Substitutions in an antibody Fv against a GNAT family acetyltransferase

The target is a GNAT family acetyltransferase from Sporolactobacillus terrae: MIRSAIPSDILALKDLCTQLGYEEKEAAIKQRLHYILNNPDNGFFVYEAQSGCVCGWAHIFGKHFLEGVYAELGGIVVDHAHRRQGIGRQLLEACEHWAVQHSYSELRVRSGGTREQAHQFYLQLGYENIKWQKVFKRRLT

The starting Fv, with its heavy chain (HC) and light chain (LC) each numbered sequentially, is: VH: QVQLQESGAGLVKPSETLSLTCGVAGGSMSGYYWSWIRQPPGKGLEWIGEIFTDGSAYYNPSLKSRVTISVDTSKSQFSLKLSSVTAADTAVYYCARDGDASGLIPGLLYWGQGTLVTVSS VL: DIQMTQSPSILSASVGDRVTITCRASQSVSVGPAWYQQKPGKAPTLVIYDSKFLHSGVPSRFSGTESGTEFTLTISSLQPDDFATYYCQQPSSNQWTFGQGTKLEIK

Here is the predicted structure of the unmutated complex.
């Protein structure tokens, strides 16, 4: 079952991040989730199994630039033990529905250059490959 | 282009442990599942198990008691150990890359060329 | 556990034929199977994933369908390069199960 995330999901969300190899402090995840949940321009969905297990999440948010506005998929994660049950697709559909409900006319997904199957999947769903980008980072503190 | 290559002893004695390593080149291992598959001569494919780069492993129930899969991302490698082998474990062994953490698209896109392991006294 | 039963075991056909290979799951699956082509002495190659999505570079004469627990791979006009063994693979729940394979032979 897909639902919006709530503050009590923090421990499950931390566990899912750890499965991805990200060691995040609980306080940091709590602060980020609080920001996301209190920002109407962000949607954060979880998949809750019949057992009550939170076994996946997805993040969708609006991007507002002077030259354009669109929704962006921030990420989709499915618990190792619950993958291959269609949960990722249900989370993606929830994000697409959110974007339509919030009057976004397009949704963008960033996908790494070596993810050929993901690229073909999005094309077959009607997404268009529009560009590639390099990402540069500088530490400011 | 991700490239996979199996390596290890091609002959293993009965009751001993079969040990193989898959080297991964041309891309990062992080964020993907990595699988072992085998094929006895003249027979079909059998999935052995898989591992995610966090070390979480999942195994074919029929082999689970004898199988260990491990990953070392610093060496861009993952490995297979199959204990207490018999002649029935003689097969071509393949490594492969599976999907990522999004769970959107399953499928074994990149395969190694395979290596024959014979279990014989 | 979900078992994939693949039929036929051997299929004899001529160039230009339309051929269909069937894979049946023992119970419902949330994500459709992948299909692989394997030539003698070679590793399998991905043809279709999630029952109907063609892998990049696969000719459009290949297609997949699903109906309930029945999944098909169809080659609309068989070419010489298509003679191989085909496997379906169910991606369900912590376990990959291959079908038994279908050897597609020249008649």
């Amino acid at each position: 079952m897909i639902r919006s995330a709530i503050p009590s999901d923090i421990l499950a969300l931390k566990d899912l991040c750890t499965q991805l190899g990200y060691e995040e402090k609980e306080a940091a995840i709590k602060q980020r989730l609080h920001y996301i949940l209190n920002n109407p321009d962000n949607g954060f969905f979880v998949y809750e199994a019949q057992s009550g297990c939170v076994c996946g999440w997805a993040h969708i948010f609006g991007k507002h630039f002077l030259e354009g506005v669109y929704a962006e998929l921030g990420g989709i994660v499915v618990d190792h033990a619950h993958r291959r049950q269609g949960i990722g697709r249900q989370l993606l559909e929830a994000c697409e529905h959110w974007a339509v409900q919030h009057s976004y006319s397009e949704l963008r997904v960033r996908s790494g250059g070596t993810r050929e199957q993901a690229h073909q999947f999005y094309l077959q769903l009607g997404y268009e490959n529009i560009k590639w980008q390099k990402v540069f980072k500088r530490r400011l503190t | 282009q991700v490239q996979l290559q199996e390596s290890g002893a091609g002959l293993v004695k009965p009751s001993e442990t079969l040990s193989l390593t898959c080297g991964v080149a041309g891309g990062s291992m992080s964020g993907y599942y990595w699988s072992w598959i085998r094929q006895p001569p003249g027979k079909g494919l059998e999935w052995i198990g898989e591992i995610f780069t966090d070390g979480s492993a999942y195994y074919n129930p029929s082999l689970k008691s004898r199988v260990t899969i491990s990953v070392d991302t610093s060496k861009s490698q993952f490995s297979l150990k199959l204990s207490s082998v018999t002649a029935a474990d003689t097969a071509v062994y393949y490594c492969a890359r599976d999907g990522d953490a999004s769970g959107l698209i399953p499928g074994l896109l990149y395969w190694g060329q395979g290596t024959l392991v014979t279990v014989s006294s | 556990d979900i078992q994939m039963t693949q039929s036929p075991s051997i299929l004899s056909a001529s160039v230009g034929d339309r051929v269909t290979i069937t894979c049946r799951a023992s119970q419902s699956v949330s994500v459709g199977p992948a299909w692989y082509q394997q030539k003698p002495g070679k590793a399998p190659t991905l043809v279709i994933y999630d029952s109907k999505f063609l892998h990049s570079g696969v000719p459009s004469r290949f297609s997949g369908t699903e109906s309930g627990t029945e999944f098909t791979l169809t080659i609309s006009s068989l070419q010489p390069d298509d003679f191989a063994t085909y496997y379906c693979q169910q991606p369900s729940s912590n376990q990959w199960t291959f079908g038994q394979g279908t050897k597609l032979e020249i008649k």

Nothing here is measured in a lab: every structure is predicted, and every effect is judged from the computed interface.

The first mutant carries HC D98E in CDR-H3, and predicted affinity rises. The starting design cannot be placed reliably on the target, whereas HC Glu98 forms salt bridges with target Arg83 and Arg84. The charge is unchanged, so the extra methylene probably lets the carboxylate reach these arginines more comfortably. This mutant becomes the running best.

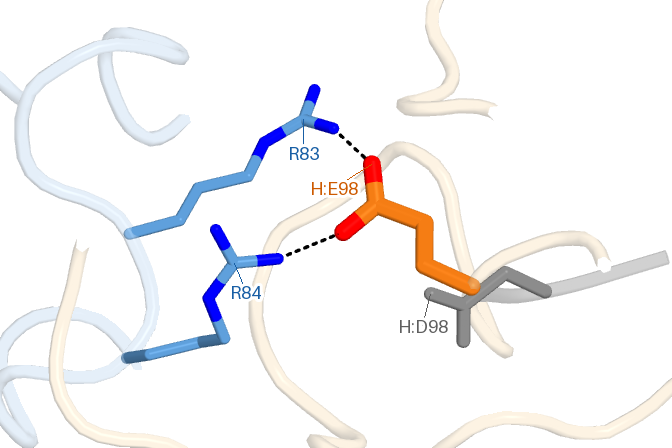
HC D98E is shown with the old side chain in gray, the new one in orange, and target Arg83 and Arg84 in blue. Each close-up shows one of several predicted models, with close polar atoms joined by dashes; the text counts only contacts that most of the models share.

Next door, HC G99L is expected to hurt. The backbone of HC Gly99 hydrogen bonds to target Gln117, and with leucine the model finds no dependable binding arrangement. The loop may need glycine's flexibility or small size here, and the running best keeps it.

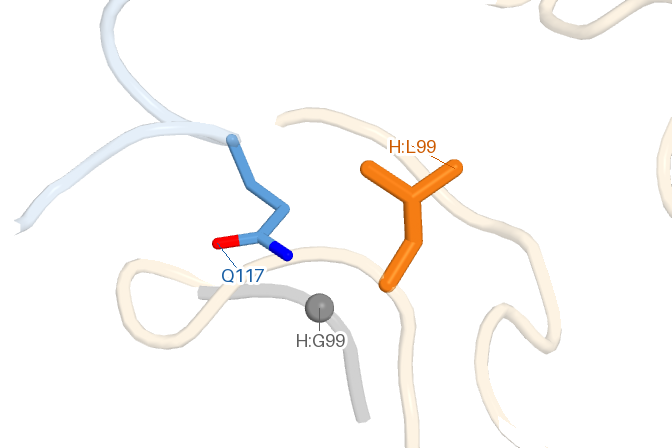
HC G99L is shown with target Gln117.

With LC W96D in CDR-L3, the modelled interface deteriorates sharply. LC Trp96 lies against target Arg84, while the aspartate mutant has no clear docking position. An acid might seem a natural partner for arginine, but it lacks the broad aromatic face that likely supports this side chain. The tryptophan stays.

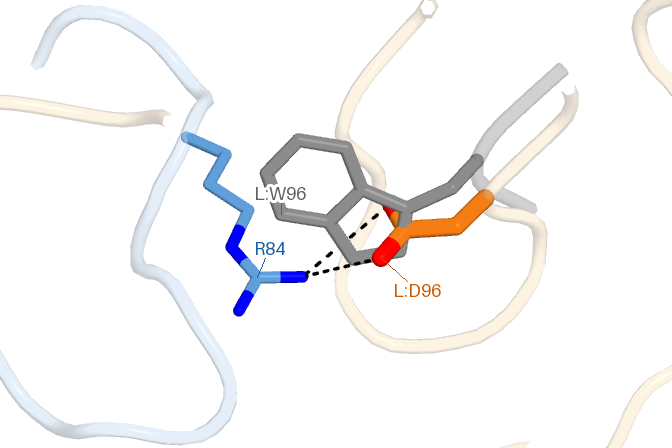
LC W96D is shown with target Arg84.

LC P91Q, in the same loop, is strongly disfavored by the calculation. LC Pro91 both rests against target Arg84 and hydrogen bonds to it through the backbone. Glutamine leaves the complex uncertain, perhaps because the rigid proline ring holds the loop in shape for those contacts. The substitution is dropped.

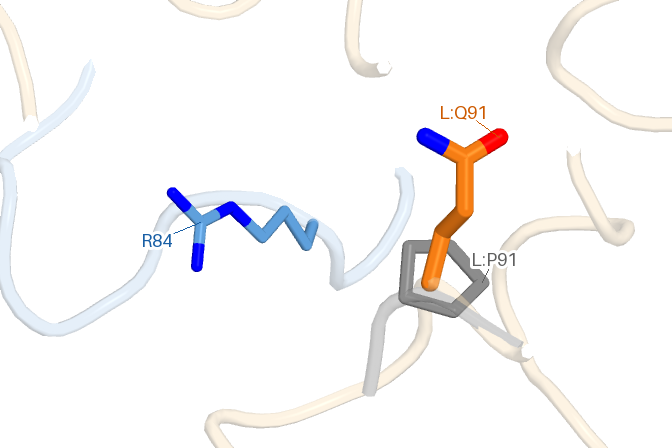
LC P91Q appears beside target Arg84.

Predicted affinity hardly moves with LC S92Q, also in CDR-L3. Serine and glutamine alike only graze target Arg84, and the loss of packing between LC Ser30 and target Gln85 has no evident cost. The running best is unchanged.

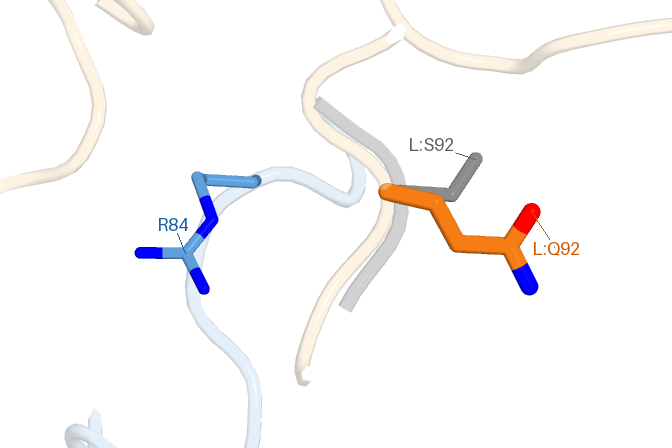
LC S92Q is drawn with target Arg84.

Back in CDR-H3, HC D100L makes predicted affinity fall steeply. HC Asp100 has only marginal contact with target Arg83, yet the leucine mutant cannot be docked with confidence. That contact does not explain so large an effect, though removing a negative charge near an arginine-rich surface may contribute. The aspartate is retained.

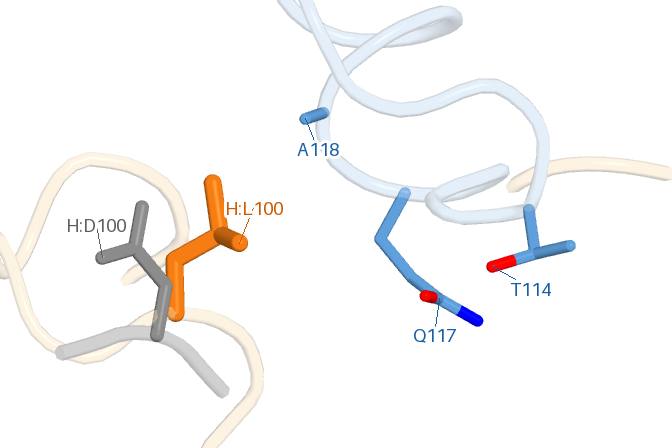
HC D100L is shown with target Thr114, Gln117 and Ala118.

The calculation disfavors HC E50D in CDR-H2. HC Glu50 forms a salt bridge with target Arg84, and the shorter aspartate pairs with both Arg83 and Arg84. Elsewhere, HC Tyr110 gains a hydrogen bond to target Gln117, but the backbone of LC Pro91 loses its bond to target Arg84. The exact seating of that arginine may matter more than the added contacts. Glutamate stays.

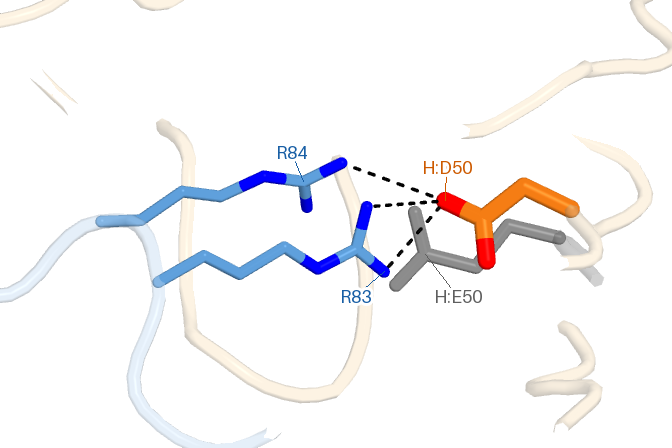
HC E50D appears with target Arg83 and Arg84.

HC Y32F in CDR-H1 leaves the modelled interface about as good as before. Either ring merely brushes target Arg83, which suggests that the tyrosine hydroxyl contributes little. The substitution is not carried forward.

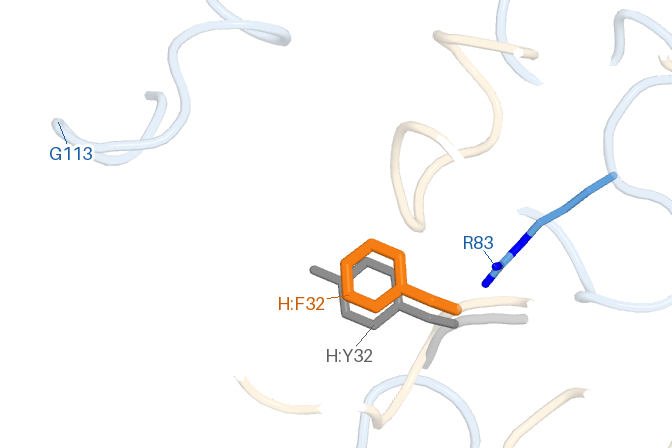
HC Y32F is drawn with target Arg83 and Gly113.

HC F52R in CDR-H2 is expected to hurt badly. HC Phe52 sits against target His80, and with arginine no trustworthy complex emerges. Losing the aromatic contact while bringing positive charge toward a basic patch is a plausible cause. The mutant is set aside.

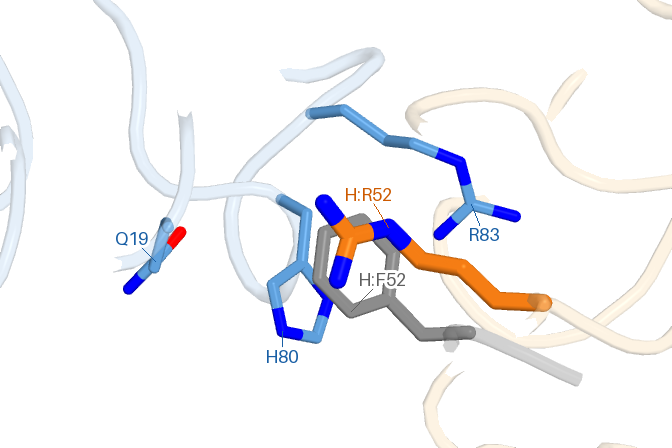
HC F52R is shown with target Gln19, His80 and Arg83.

The calculation is essentially indifferent to HC A101E in CDR-H3. Glutamate preserves alanine's backbone hydrogen bond to target Arg83 and adds a salt bridge with target Arg115. Such a pair may only repay the cost of stripping water from the charges and ordering flexible side chains. The running best keeps alanine.

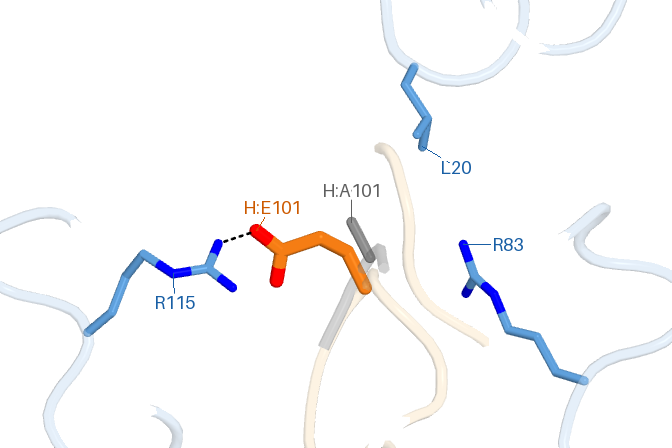
HC A101E appears with target Leu20, Arg83 and Arg115.

Predicted affinity falls with HC F52P in CDR-H2. The phenyl ring that meets target His80 is removed, and the placement of the Fv becomes doubtful. Proline may also strain the backbone, but since arginine and proline are both disfavored, the missing ring is the simplest shared explanation. Phenylalanine remains.

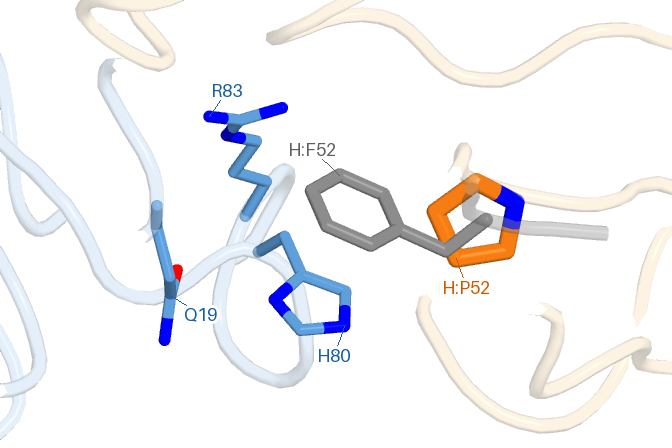
HC F52P is drawn with target Gln19, His80 and Arg83.

With HC G103D in CDR-H3, the modelled interface improves greatly. HC Gly103 scarcely reaches target Arg83. Aspartate nestles against target Val78 and Arg83 and hydrogen bonds to the backbone of Arg84, Ile87 and Gly88. Here a target loop runs into the start of a helix, where free backbone NH groups typically welcome a carboxylate, and this likely explains the gain.

Nearby contacts shift as well. HC Ala101 trades its hydrogen bond to target Arg83 for a backbone-to-backbone bond with target Val78, HC Ser102 meets target Ile76, and HC Tyr110 hydrogen bonds to target Gln117. The substitution joins HC D98E in the running best.

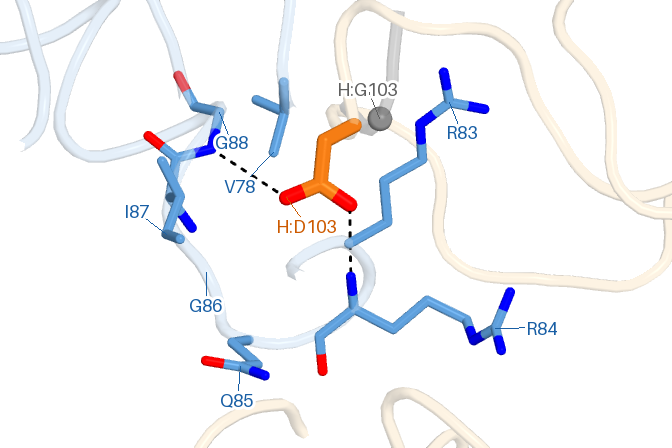
HC G103D is shown with target Val78 and the stretch from Arg83 to Gly88.

HC E98D, which restores the starting residue in CDR-H3, lowers predicted affinity by a large margin. Aspartate still forms salt bridges with target Arg83 and Arg84, and HC Ile105 gains contact with target Ala118, but HC Asp103 loses its hydrogen bond to the backbone of target Gly88. The shorter acid may reach the arginines only by pulling the loop out of position. Glutamate is kept, in agreement with the first mutant.

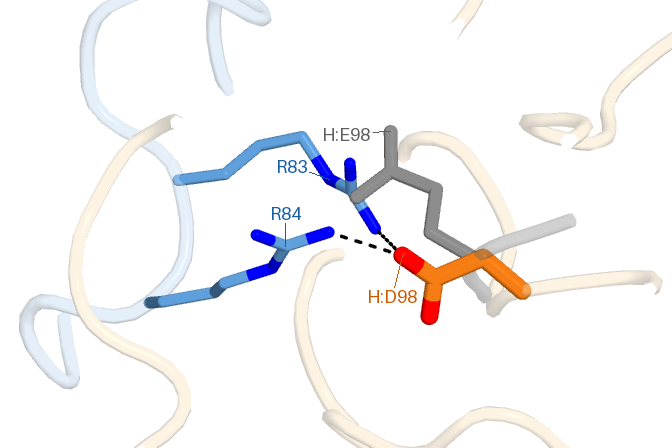
HC E98D appears with target Arg83 and Arg84.

LC F53D in CDR-L2 is heavily disfavored by the calculation. LC Phe53 covers a helical patch made of target Arg89, Phe121, Gln124 and Leu125, whereas aspartate offers only a salt bridge with Arg89. LC Ser56 picks up contact with target Gln120, but HC Leu104 comes away from target Arg89, and the hydrogen bonds from HC Asp103 to target Gly88 and from HC Tyr110 to target Gln117 disappear. The ring seems to brace the wider interface, and it stays.

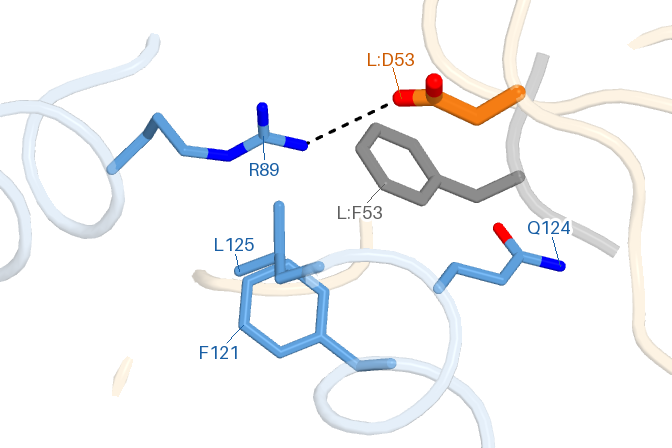
LC F53D is drawn with target Arg89, Phe121, Gln124 and Leu125.

HC Y33L in CDR-H1 is expected to help. HC Tyr33 both touches and hydrogen bonds to target His80. Leucine keeps the packing, while HC Tyr58 now supplies a hydrogen bond to that histidine. The smaller side chain may let the histidine settle closer to CDR-H2. This mutant becomes the running best.

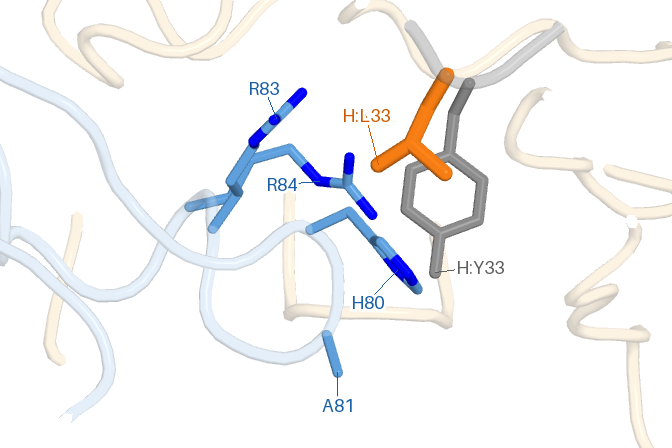
HC Y33L is shown with target His80, Ala81, Arg83 and Arg84.

Predicted affinity holds about steady with LC N94Y in CDR-L3. Both asparagine and tyrosine hydrogen bond to the backbone of target Ala81, and LC Ser30 again loses contact with target Gln85 without an apparent penalty. The substitution is not adopted.

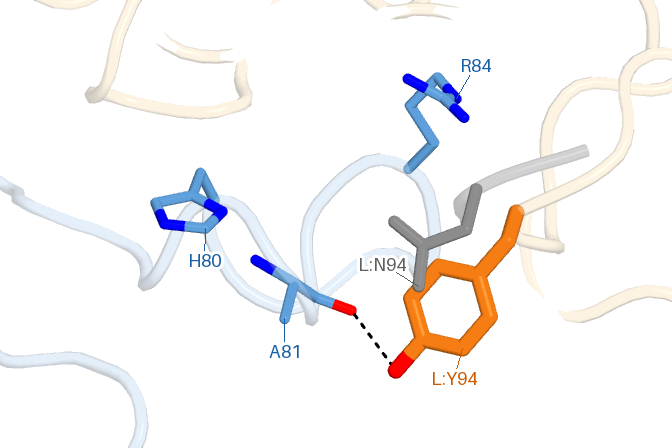
LC N94Y appears with target His80, Ala81 and Arg84.

The best design overall combines HC Y33L, D98E and G103D with an unchanged LC. Its interface is modelled with confidence, and its predicted affinity is far above that of the start. Its sequence is: VH: QVQLQESGAGLVKPSETLSLTCGVAGGSMSGYLWSWIRQPPGKGLEWIGEIFTDGSAYYNPSLKSRVTISVDTSKSQFSLKLSSVTAADTAVYYCAREGDASDLIPGLLYWGQGTLVTVSS VL: DIQMTQSPSILSASVGDRVTITCRASQSVSVGPAWYQQKPGKAPTLVIYDSKFLHSGVPSRFSGTESGTEFTLTISSLQPDDFATYYCQQPSSNQWTFGQGTKLEIK

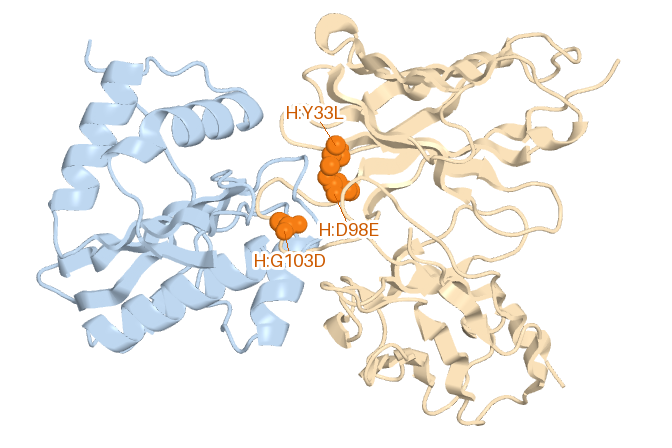
The whole final complex is shown with the target in pale blue, the binder in pale orange and the side chains that differ from the start as orange spheres.

Against this target, the predictions favor acids of the proper length around target Arg83 and Arg84. Glutamate is preferred to aspartate at HC 50 and HC 98, while aspartate at HC 103 engages the target backbone where the loop enters the helix at Ile87 and Gly88. HC Asp100, which pairs with target Arg115 in the final model, is also worth keeping.

Around these charges, the predictions favor aromatic and nonpolar packing: LC Trp96 and LC Pro91 against target Arg84, HC Phe52 and HC Leu33 against target His80, and LC Phe53 on the patch around target Arg89 and Phe121, which the untested HC Leu104 shares. They argue against exchanging these aromatic rings for charged side chains, and against replacing HC Gly99 or LC Pro91 with the larger residues tried. An added salt bridge alone is no assurance of higher predicted affinity, especially when it comes at the cost of packing or a backbone hydrogen bond.